# A nanobody interface on an AtuA-like ferredoxin-fold domain

The target is the AtuA-like ferredoxin-fold domain-containing protein, and the binder is a nanobody; residues in both are numbered sequentially along the chains shown.

Target sequence: MSLPRPTPPRALRDLAHARSGDKGNRANVGVLAFDAEGYELLRAHLTPEALASFLKPLGIGEVRRYDLPHLHGFNFVIESGLSGGAGGSLRLDTQGKALAETVLNLPWPPPESARFKS

Starting nanobody: QVQLQESGGGLVQAGGSLRLSCAASGNLSNVIFRGWYRQAPGKEREFVAGIHLGIRTRYADSVKGRFTISRDNAKNTVYLQMNSLKPEDTAVYYCAVYRLDGDSPRGISDYWGQGTQVTVSS

Predicted starting complex, target first:
Amino acid sequence: MSLPRPTPPRALRDLAHARSGDKGNRANVGVLAFDAEGYELLRAHLTPEALASFLKPLGIGEVRRYDLPHLHGFNFVIESGLSGGAGGSLRLDTQGKALAETVLNLPWPPPESARFKS
Amino acid sequence: QVQLQESGGGLVQAGGSLRLSCAASGNLSNVIFRGWYRQAPGKEREFVAGIHLGIRTRYADSVKGRFTISRDNAKNTVYLQMNSLKPEDTAVYYCAVYRLDGDSPRGISDYWGQGTQVTVSS
């Protein structure tokens, strides 16, 4: 009980790797946990709503999560939002290649009311 | 599209070694997983070993310390070195690739080889 303890995760990057890709107005972010325990934490807490709230300043719209339990991971499909215009679409496409790094900065645990922060 | 070709299977005595290879061709952009699964007769296909995002290796508990996954990026090939083989390792071994795929409804596509038989005799 009084023994030293693992450093608690502070951000998603402490639990997982990620890679992103994009096509048109949608992006994909594959998130793969380091181990089974990390996967269970992600399954419980890395919700589409938490991710959508975190990414809202980028002008994203809908986020959907597809579970890949045999990989200890998920793919998030992220649609461009109503920010519209070539600028909005180009930003998502450009940030789609860098989007994984942004996602890995998600605070851990995600805020309980992340979808209400805006 | 991704095509996968396994090689290196065969018959080996318990305690022996084999090295499986999986050469990949086609569209290898945005690969998030390369690895191996196996299926023994009458059993479900099970995970053996994998490379996540090209950087983190993961192994099933039953093979840790005996099997090593590696890759040669110049050849687009992933290897499974299997040491200290046991009769329980007898199975068809499949290599698999998962990639992000914006044309897929789930945003991801998986590709599988034909499988290579590994038989470990006692």
């Amino acid at each position: 009980m009084s023994l030293p303890r693992p450093t608690p995760p502070r951000a998603l990057r402490d639990l997982a790797h990620a890679r992103s890709g994009d096509k048109g107005n949608r992006a994909n972010v594959g998130v793969l946990a380091f181990d089974a325990e990390g996967y269970e934490l992600l399954r419980a807490h890395l919700t589409p709503e938490a991710l959508a709230s975190f990414l809202k300043p980028l002008g994203i719209g809908e986020v959907r999560r597809y579970d890949l339990p045999h990989l200890h991971g998920f793919n998030f499909v992220i649609e461009s939002g109503l920010s519209g215009g070539a600028g909005g679409s180009l930003r998502l496409d450009t940030q789609g290649k860098a989007l994984a790094e942004t996602v890995l900065n998600l605070p851990w645990p995600p805020p309980e009311s992340a979808r209400f922060k805006s | 599209q991704v095509q996968l070709q396994e090689s290196g299977g065969g018959l080996v005595q318990a305690g022996g070694s084999l090295r499986l290879s999986c050469a990949a061709s086609g569209n290898l952009s945005n690969v998030i997983f390369r690895g191996w699964y196996r299926q023994a007769p009458g059993k479900e296909r099970e995970f053996v070993a994998g490379i996540h995002l090209g950087i983190r290796t993961r192994y099933a508990d039953s093979v840790k310390g005996r099997f090593t996954i590696s890759r040669d990026n110049a050849k687009n090939t992933v290897y499974l070195q299997m040491n200290s083989l046991k009769p329980e390792d007898t199975a068809v071994y499949y290599c698999a690739v998962y990639r992000l795929d914006g044309d897929s409804p789930r945003g991801i596509s998986d590709y599988w080889g034909q499988g290579t038989q590994v038989t470990v005799s006692s």

Structures and outcomes here are both computed: a structure prediction model's view of the interface, not a laboratory assay, decides whether a mutant counts as better or poorer.

## CDR2 and the tip of CDR3

The first mutant carries H52→K in CDR2 and Y98→F in CDR3. It is a poorer predicted binder than the starting design, which remains the parent. In the parent, H52 packs against the target's L32 and L71, and Y98 also rests on L71. The model places neither new side chain with confidence, so the contacts do not explain the result.

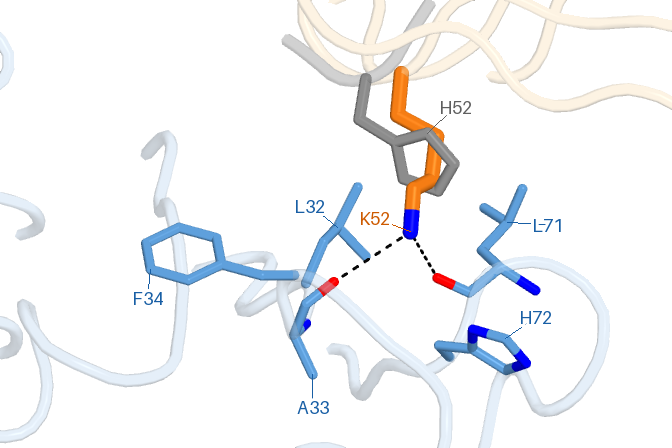
The binder's H52→K replacement, with the old side chain in gray, the new one in orange and the target's L32, A33, F34, L71 and H72 in blue. In every panel, a dashed line is a polar contact in that particular model; the text follows the consensus of the predictions, so the two can differ.

The next mutant combines L53→I in CDR2 with G102→Q in CDR3. As a predicted binder it is on a par with the parent, which is kept. I53 still packs on the target's H17 and R19, exchanging A18 for L32. Q102 keeps the backbone hydrogen bond to R26 and adds side-chain contacts with G21, D22 and K23, including a hydrogen bond to the backbone of G21. Perhaps these polar gains are offset by the cost of ordering a flexible side chain.

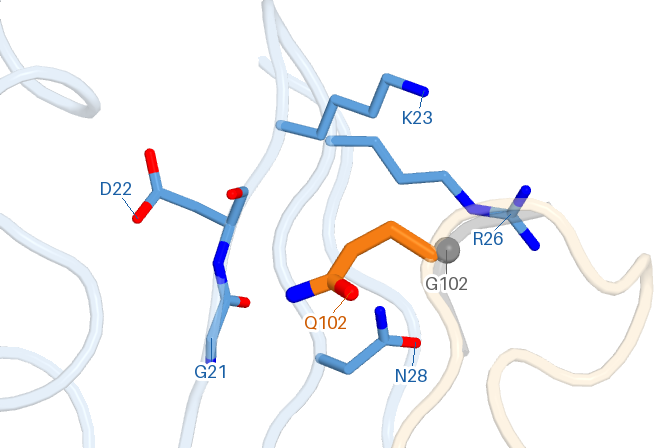
The binder's G102→Q replacement beside the target's G21, D22, K23, R26 and N28.

A third mutant brings together H52→K, Y98→F and G102→L. It is a better predicted binder and becomes the parent. L102 lies along the target's D22, K23, R26, A27 and N28 while its backbone still bonds to R26. K52 keeps the packing of H52 on L32 and L71, and its side chain also hydrogen-bonds to the backbone of A33 and L71; F98 stays on L71. The first mutant had the same changes at 52 and 98 but glycine at 102, so L102 makes the difference in this background, probably by supplying a nonpolar surface that glycine lacks.

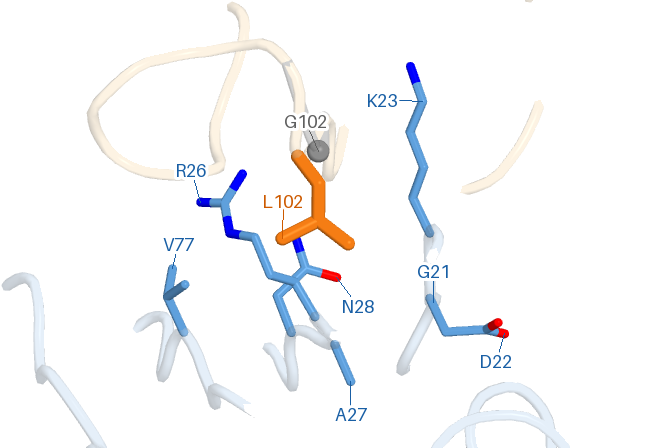
The binder's G102→L replacement beside the target's G21, D22, K23, R26, A27, N28 and V77.

## CDR1 and the CDR3 loop

F33→L in CDR1 and L100→Y in CDR3 give a far poorer predicted binder, so the parent stands. There, F33 packs on the target's L71, while L100 packs on R19, S20 and N28. Neither replacement is placed confidently. Tyrosine is bulkier and more polar than leucine and may not fit the space L100 fills, but the pair cannot be separated.

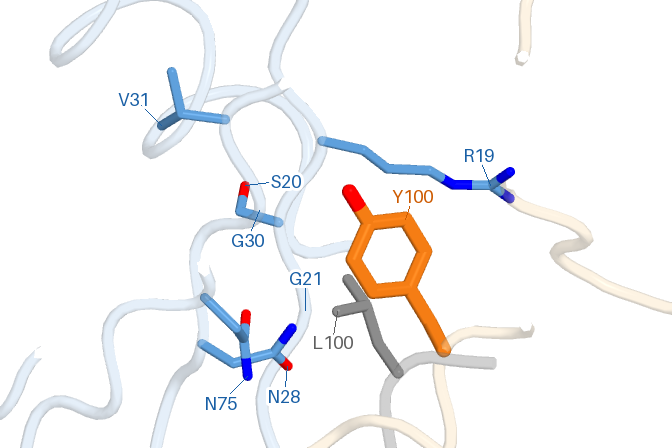
The binder's L100→Y replacement beside the target's R19, S20, G21, N28, G30, V31 and N75.

K52→F, L102→V and P105→D are combined next, the first in CDR2 and the others in CDR3. The mutant is a far poorer predicted binder, and the parent is retained. P105 has no steady contact to lose, whereas K52 and L102 both have several. Phenylalanine cannot make the side-chain hydrogen bonds of K52 to the backbone of the target's A33 and L71, a likely part of the loss, though the model is unsure of all three new side chains.

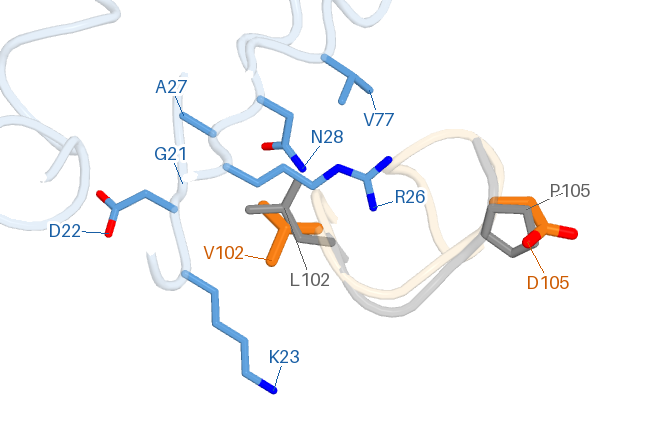
The binder's L102→V and P105→D replacements beside the target's G21, D22, K23, R26, A27, N28 and V77.

Another mutant pairs L100→Y with R106→Y, both in CDR3. It too is a far poorer predicted binder, and the parent does not change. R106 packs on the target's Y66, its side chain hydrogen-bonds to the backbone of D67, and its own backbone bonds to N75. Tyrosine lacks arginine's positive charge and long reach, which may matter here, but neither new tyrosine has a confident position.

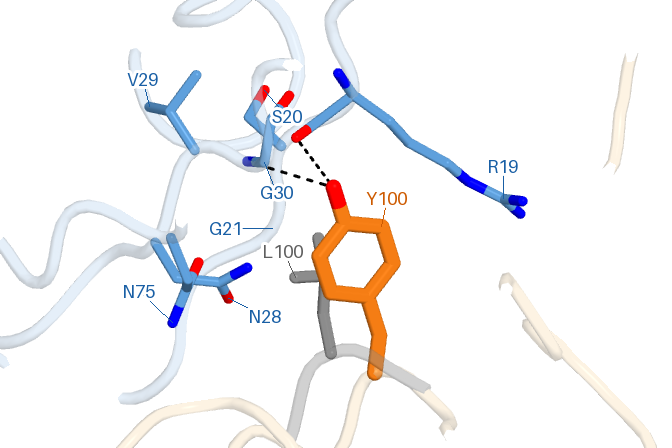
The binder's L100→Y replacement beside the target's R19, S20, G21, N28, V29, G30 and N75.

D101→Y and D103→N also fall within CDR3. Together they make a far poorer predicted binder, leaving the parent in place. D101 only grazes the target's N28, but D103 forms a salt bridge with K23. Asparagine is neutral and cannot keep that charge pairing, the likeliest reason for the drop, although the model is not confident of either new side chain.

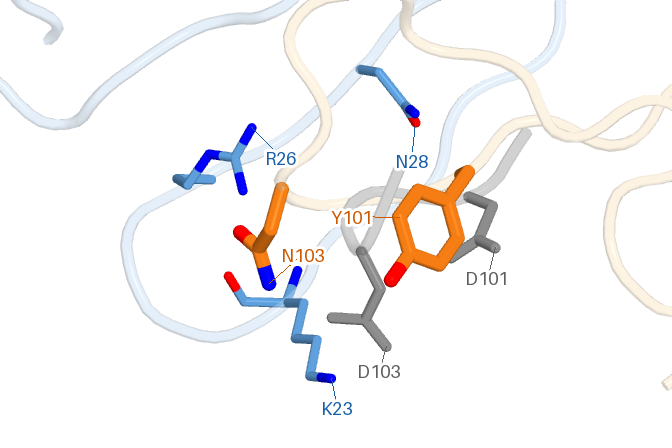
The binder's D103→N and D101→Y replacements, laid onto the earlier design's pose, beside the target's K23, R26 and N28.

V31→T in CDR1 is joined with D101→S in CDR3. This mutant is a poorer predicted binder, and the parent is kept. V31 meets the target's R19 through a backbone hydrogen bond, which a new side chain need not abolish, and D101 makes only a slight contact with N28. With no confident placement for T31 or S101, the contacts leave the result unexplained.

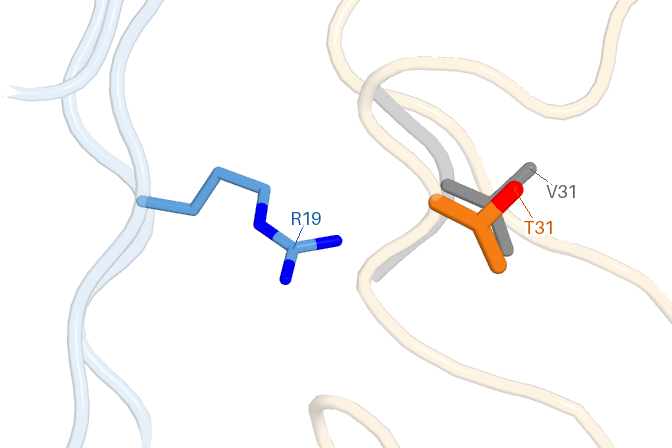
The binder's V31→T replacement beside the target's R19.

V31→Q and L100→E again pair CDR1 with CDR3. The result is a far poorer predicted binder, so the parent carries on. Glutamate puts a charged group where L100 had packed its nonpolar side chain on the target's R19, S20 and N28, which plausibly costs more than any attraction to R19 returns. Neither new residue is placed with confidence, and the share of Q31 is unknown.

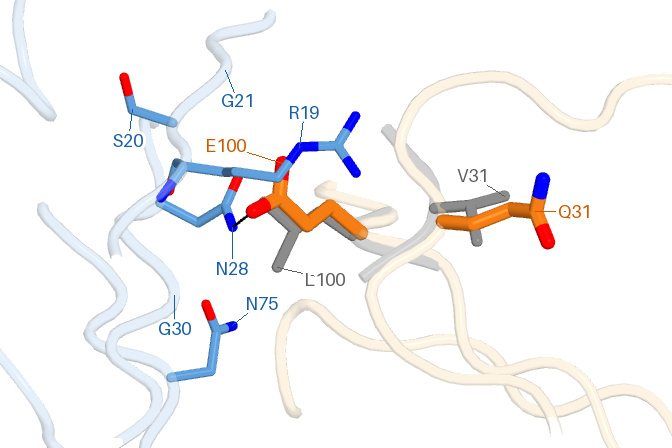
The binder's L100→E and V31→Q replacements beside the target's R19, S20, G21, N28, G30 and N75.

## The CDR2 edge and the end of CDR3

R56→Y in CDR2 comes with I108→L near the end of CDR3. The mutant is a poorer predicted binder than the parent, which is retained. Y56 keeps the hydrogen bond to the target's H17 but packs on H17 instead of F34. L108 makes only slight contact with L68 and N75, where I108 packs firmly. This loss of nonpolar packing probably contributes.

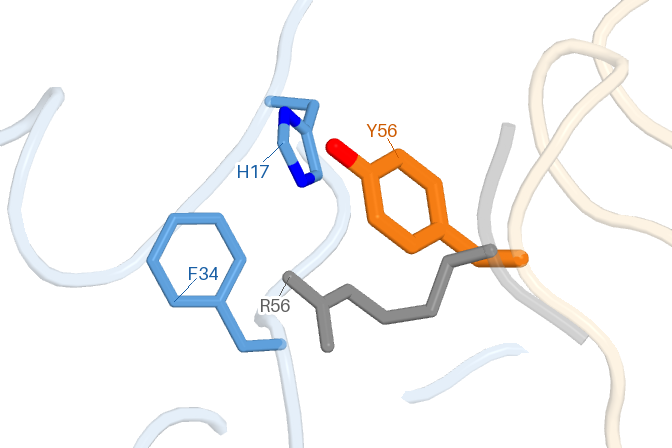
The binder's R56→Y replacement beside the target's H17 and F34.

D110→E stands alone, at the far end of CDR3. It gives a better predicted binder and is carried forward as the new parent. Neither the aspartate nor the glutamate has a steady contact with the target. Elsewhere, I55 regains its packing on the target's H17 and L102 reaches V77, while R58 loses its hydrogen bond to H72. The two acids differ only in length, and the contacts do not show why that helps.

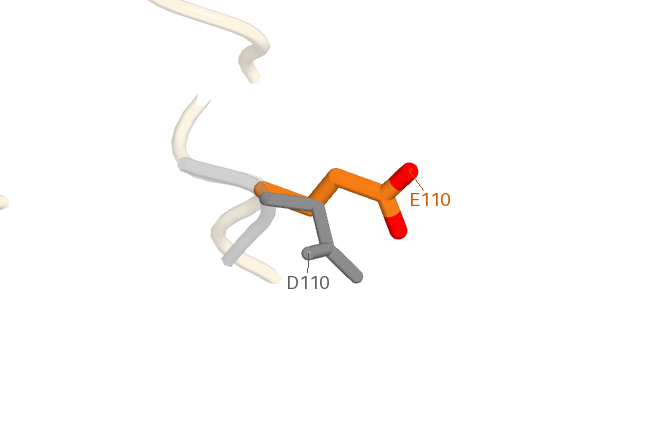
The binder's D110→E replacement, with no target residue close enough to be drawn.

I55→P in CDR2 and R106→K in CDR3 make up the following mutant. It is a better predicted binder and takes over as the parent. P55 merely grazes the target's H17, where I55 had packed. K106 stays on Y66 and keeps the backbone bond to N75, but gives up the side-chain bond to the backbone of D67. Gains appear elsewhere: I32 reaches L71, and R58 recovers its bond to H72. These may outweigh the local losses; which replacement brings them is unresolved.

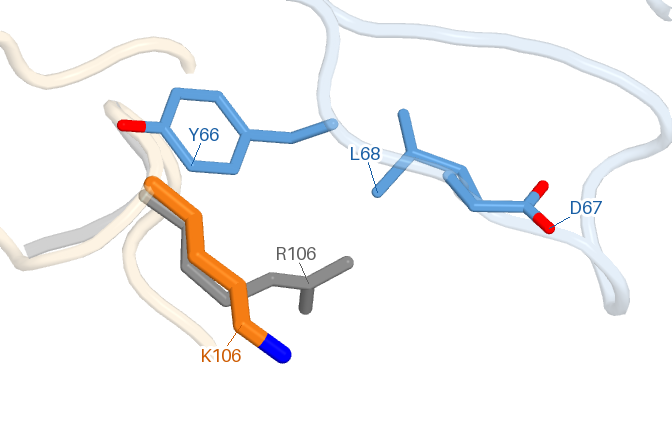
The binder's R106→K replacement beside the target's Y66, D67 and L68.

## CDR2 and CDR1 around the target's H17 and R19

L53→G and P55→A sit close together in CDR2. They yield a far poorer predicted binder, and the parent remains. L53 packs on the target's H17, A18, R19 and L32; G53 barely meets H17, and A55 loses even the faint contact of P55. I32 and F98 pick up new neighbors, but these do not compensate. The missing nonpolar side chain at 53 is the likeliest cause.

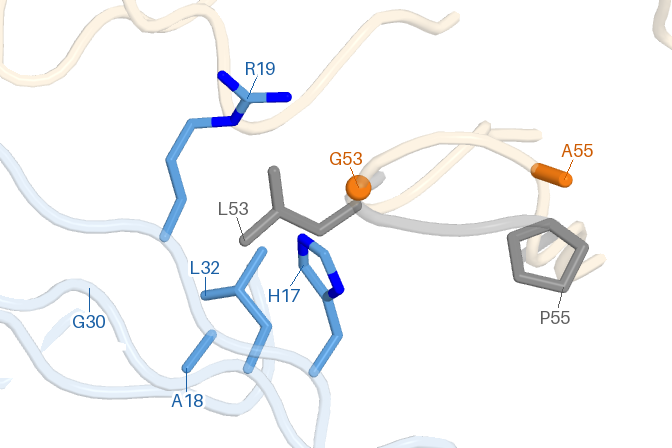
The binder's L53→G and P55→A replacements beside the target's H17, A18, R19, G30 and L32.

G54→R in CDR2 is combined with K106→R and G107→A in CDR3. This mutant is a far poorer predicted binder, and the parent is unchanged. R54 packs on the target's H17, R106 regains its bond to the backbone of D67, and the binder's D103 adds a salt bridge with R26. The one clear loss is the backbone bond from position 107 to N28. That seems small for so large a fall, so the contacts explain it only in part.

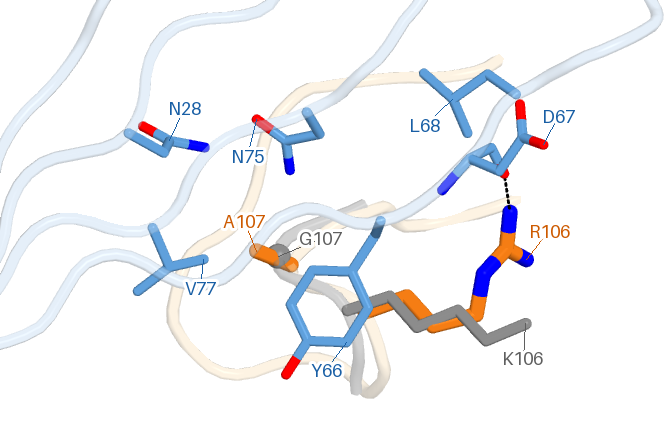
The binder's K106→R and G107→A replacements beside the target's N28, Y66, D67, L68, N75 and V77.

N30→D in CDR1 and P55→E in CDR2 come next. They give a better predicted binder, which becomes the parent. D30 still lies lightly against the target's R19 and S20, where its negative charge may suit R19. E55 has no steady contact. In the framework, Y37 gains a hydrogen bond to H70 and F47 packs on H70, while L102 lets go of V77. The two replacements are not separated.

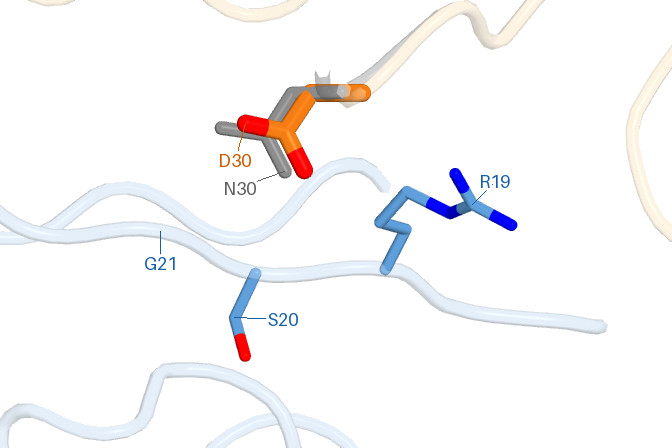
The binder's N30→D replacement beside the target's R19, S20 and G21.

## The CDR3 loop across the target's strands

L102→Y is a single replacement at the CDR3 tip. It makes a poorer predicted binder, so the parent is kept. Y102 packs on the target's G21, D22, K23 and N28, but loses R26 and A27 along with the backbone bond to R26. D101, S104 and P105 form new backbone hydrogen bonds, suggesting that the loop has shifted. The larger, more polar ring probably suits this surface less well than leucine.

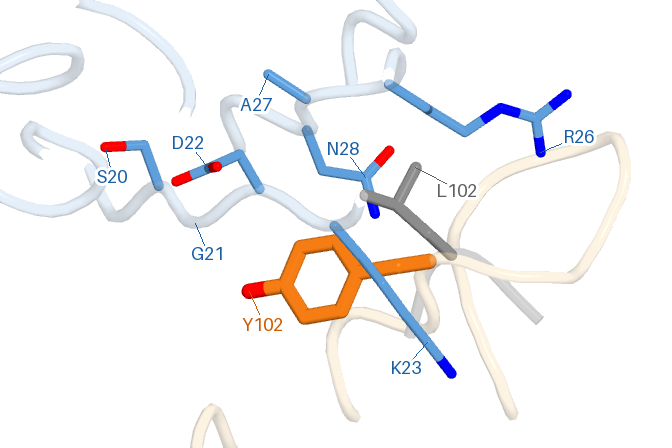
The binder's L102→Y replacement beside the target's S20, G21, D22, K23, R26, A27 and N28.

I32→V and F33→E in CDR1 are joined by L100→I in CDR3. The mutant is a far poorer predicted binder, and the parent stays. I32 packs on the target's R19 and L71, and F33 on L71 as well. A charged glutamate is an unlikely partner for that leucine, though no new side chain is confidently placed and the three effects cannot be divided.

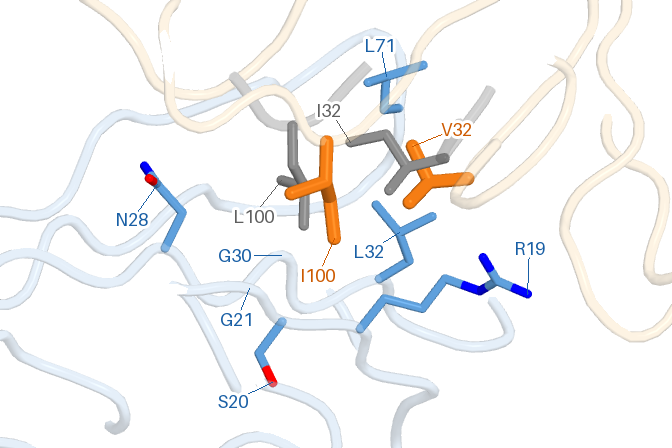
The binder's L100→I and I32→V replacements beside the target's R19, S20, G21, N28, G30, L32 and L71.

G107→R and I108→A are neighbors late in CDR3. They produce a far poorer predicted binder, and the parent holds. R107 loses both backbone bonds, to the target's N28 and N75, and only brushes L68. A108 touches L68 and L71 lightly, where I108 packs on L68 and N75. L100 shifts onto L68 and N75, and Y37 lets go of H70. The bulk and charge of arginine in place of glycine may displace the loop.

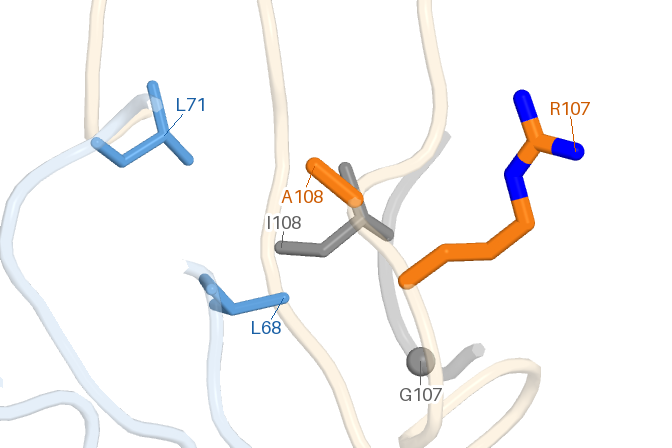
The binder's G107→R and I108→A replacements, with the old binder laid onto the new pose, beside the target's L68 and L71.

L100→I is also made alone. It is a far poorer predicted binder, and the parent is kept. Isoleucine matches leucine in size and polarity but branches nearer the backbone, so shape is the probable issue. The model does not place I100 confidently, and no contact confirms this.

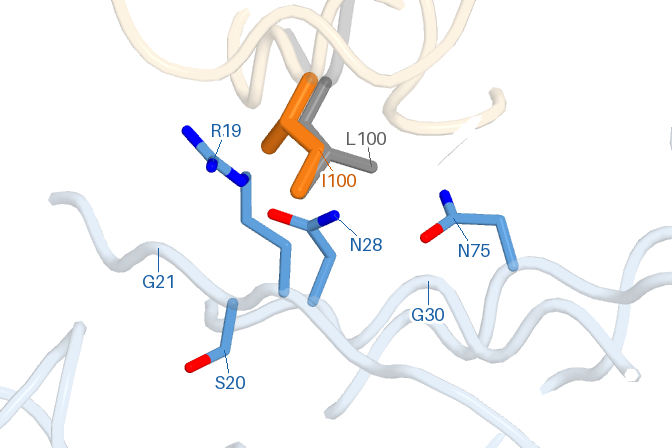
The binder's L100→I replacement beside the target's R19, S20, G21, N28, G30 and N75.

## The assembled interface

The best design overall is the mutant that introduced D30 and E55. It differs from the starting nanobody by N30→D, H52→K, I55→E, Y98→F, G102→L, R106→K and D110→E, and is a far better predicted binder, with a confidently modelled interface.

Final nanobody: QVQLQESGGGLVQAGGSLRLSCAASGNLSDVIFRGWYRQAPGKEREFVAGIKLGERTRYADSVKGRFTISRDNAKNTVYLQMNSLKPEDTAVYYCAVFRLDLDSPKGISEYWGQGTQVTVSS

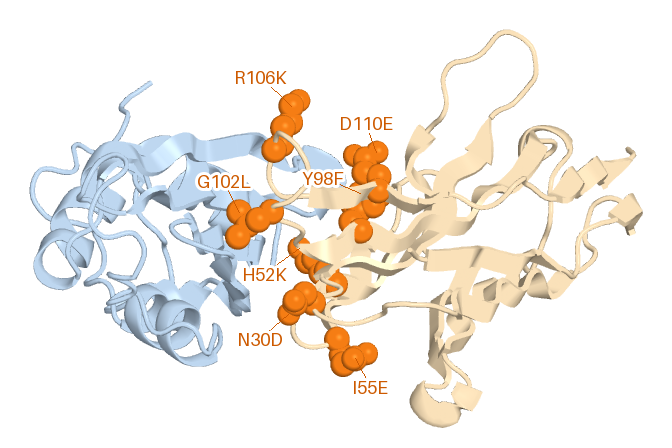
The whole final complex, with the target in pale blue, the binder in pale orange and the side chains that differ from the start as orange spheres.

## What this target wants from a binder

The predictions favor nonpolar side chains at the center of the interface. Position 100 is the strictest: leucine facing the target's R19, S20 and N28 is preferred to tyrosine, glutamate and isoleucine, and isoleucine fails even alone. Position 102 also favors leucine, over glycine in one background and over tyrosine alone; valine is tested only in a poor combination.

Leucine at 53 covers H17, R19 and L32. Isoleucine there is tolerated alongside Q102, whereas glycine appears in a far poorer pair. F33, F98 and K52 gather around L71, with K52 also bonding to the target's backbone, but their separate worth is untested.

Charge seems to matter at the rim. An acid at 103 suits K23, and a basic residue at 106 suits the surface near Y66, though both rest on combined replacements. G107 and I108 are best left alone, with the same reservation. Position 55 looks permissive, since proline and glutamate both occur in improved pairs. Glutamate at 110 helps by itself, without a contact to explain it.

What the predictions advise against is bulk or charge at 100, loss of the nonpolar side chain at 53, and changes that disturb the backbone bonds of CDR3.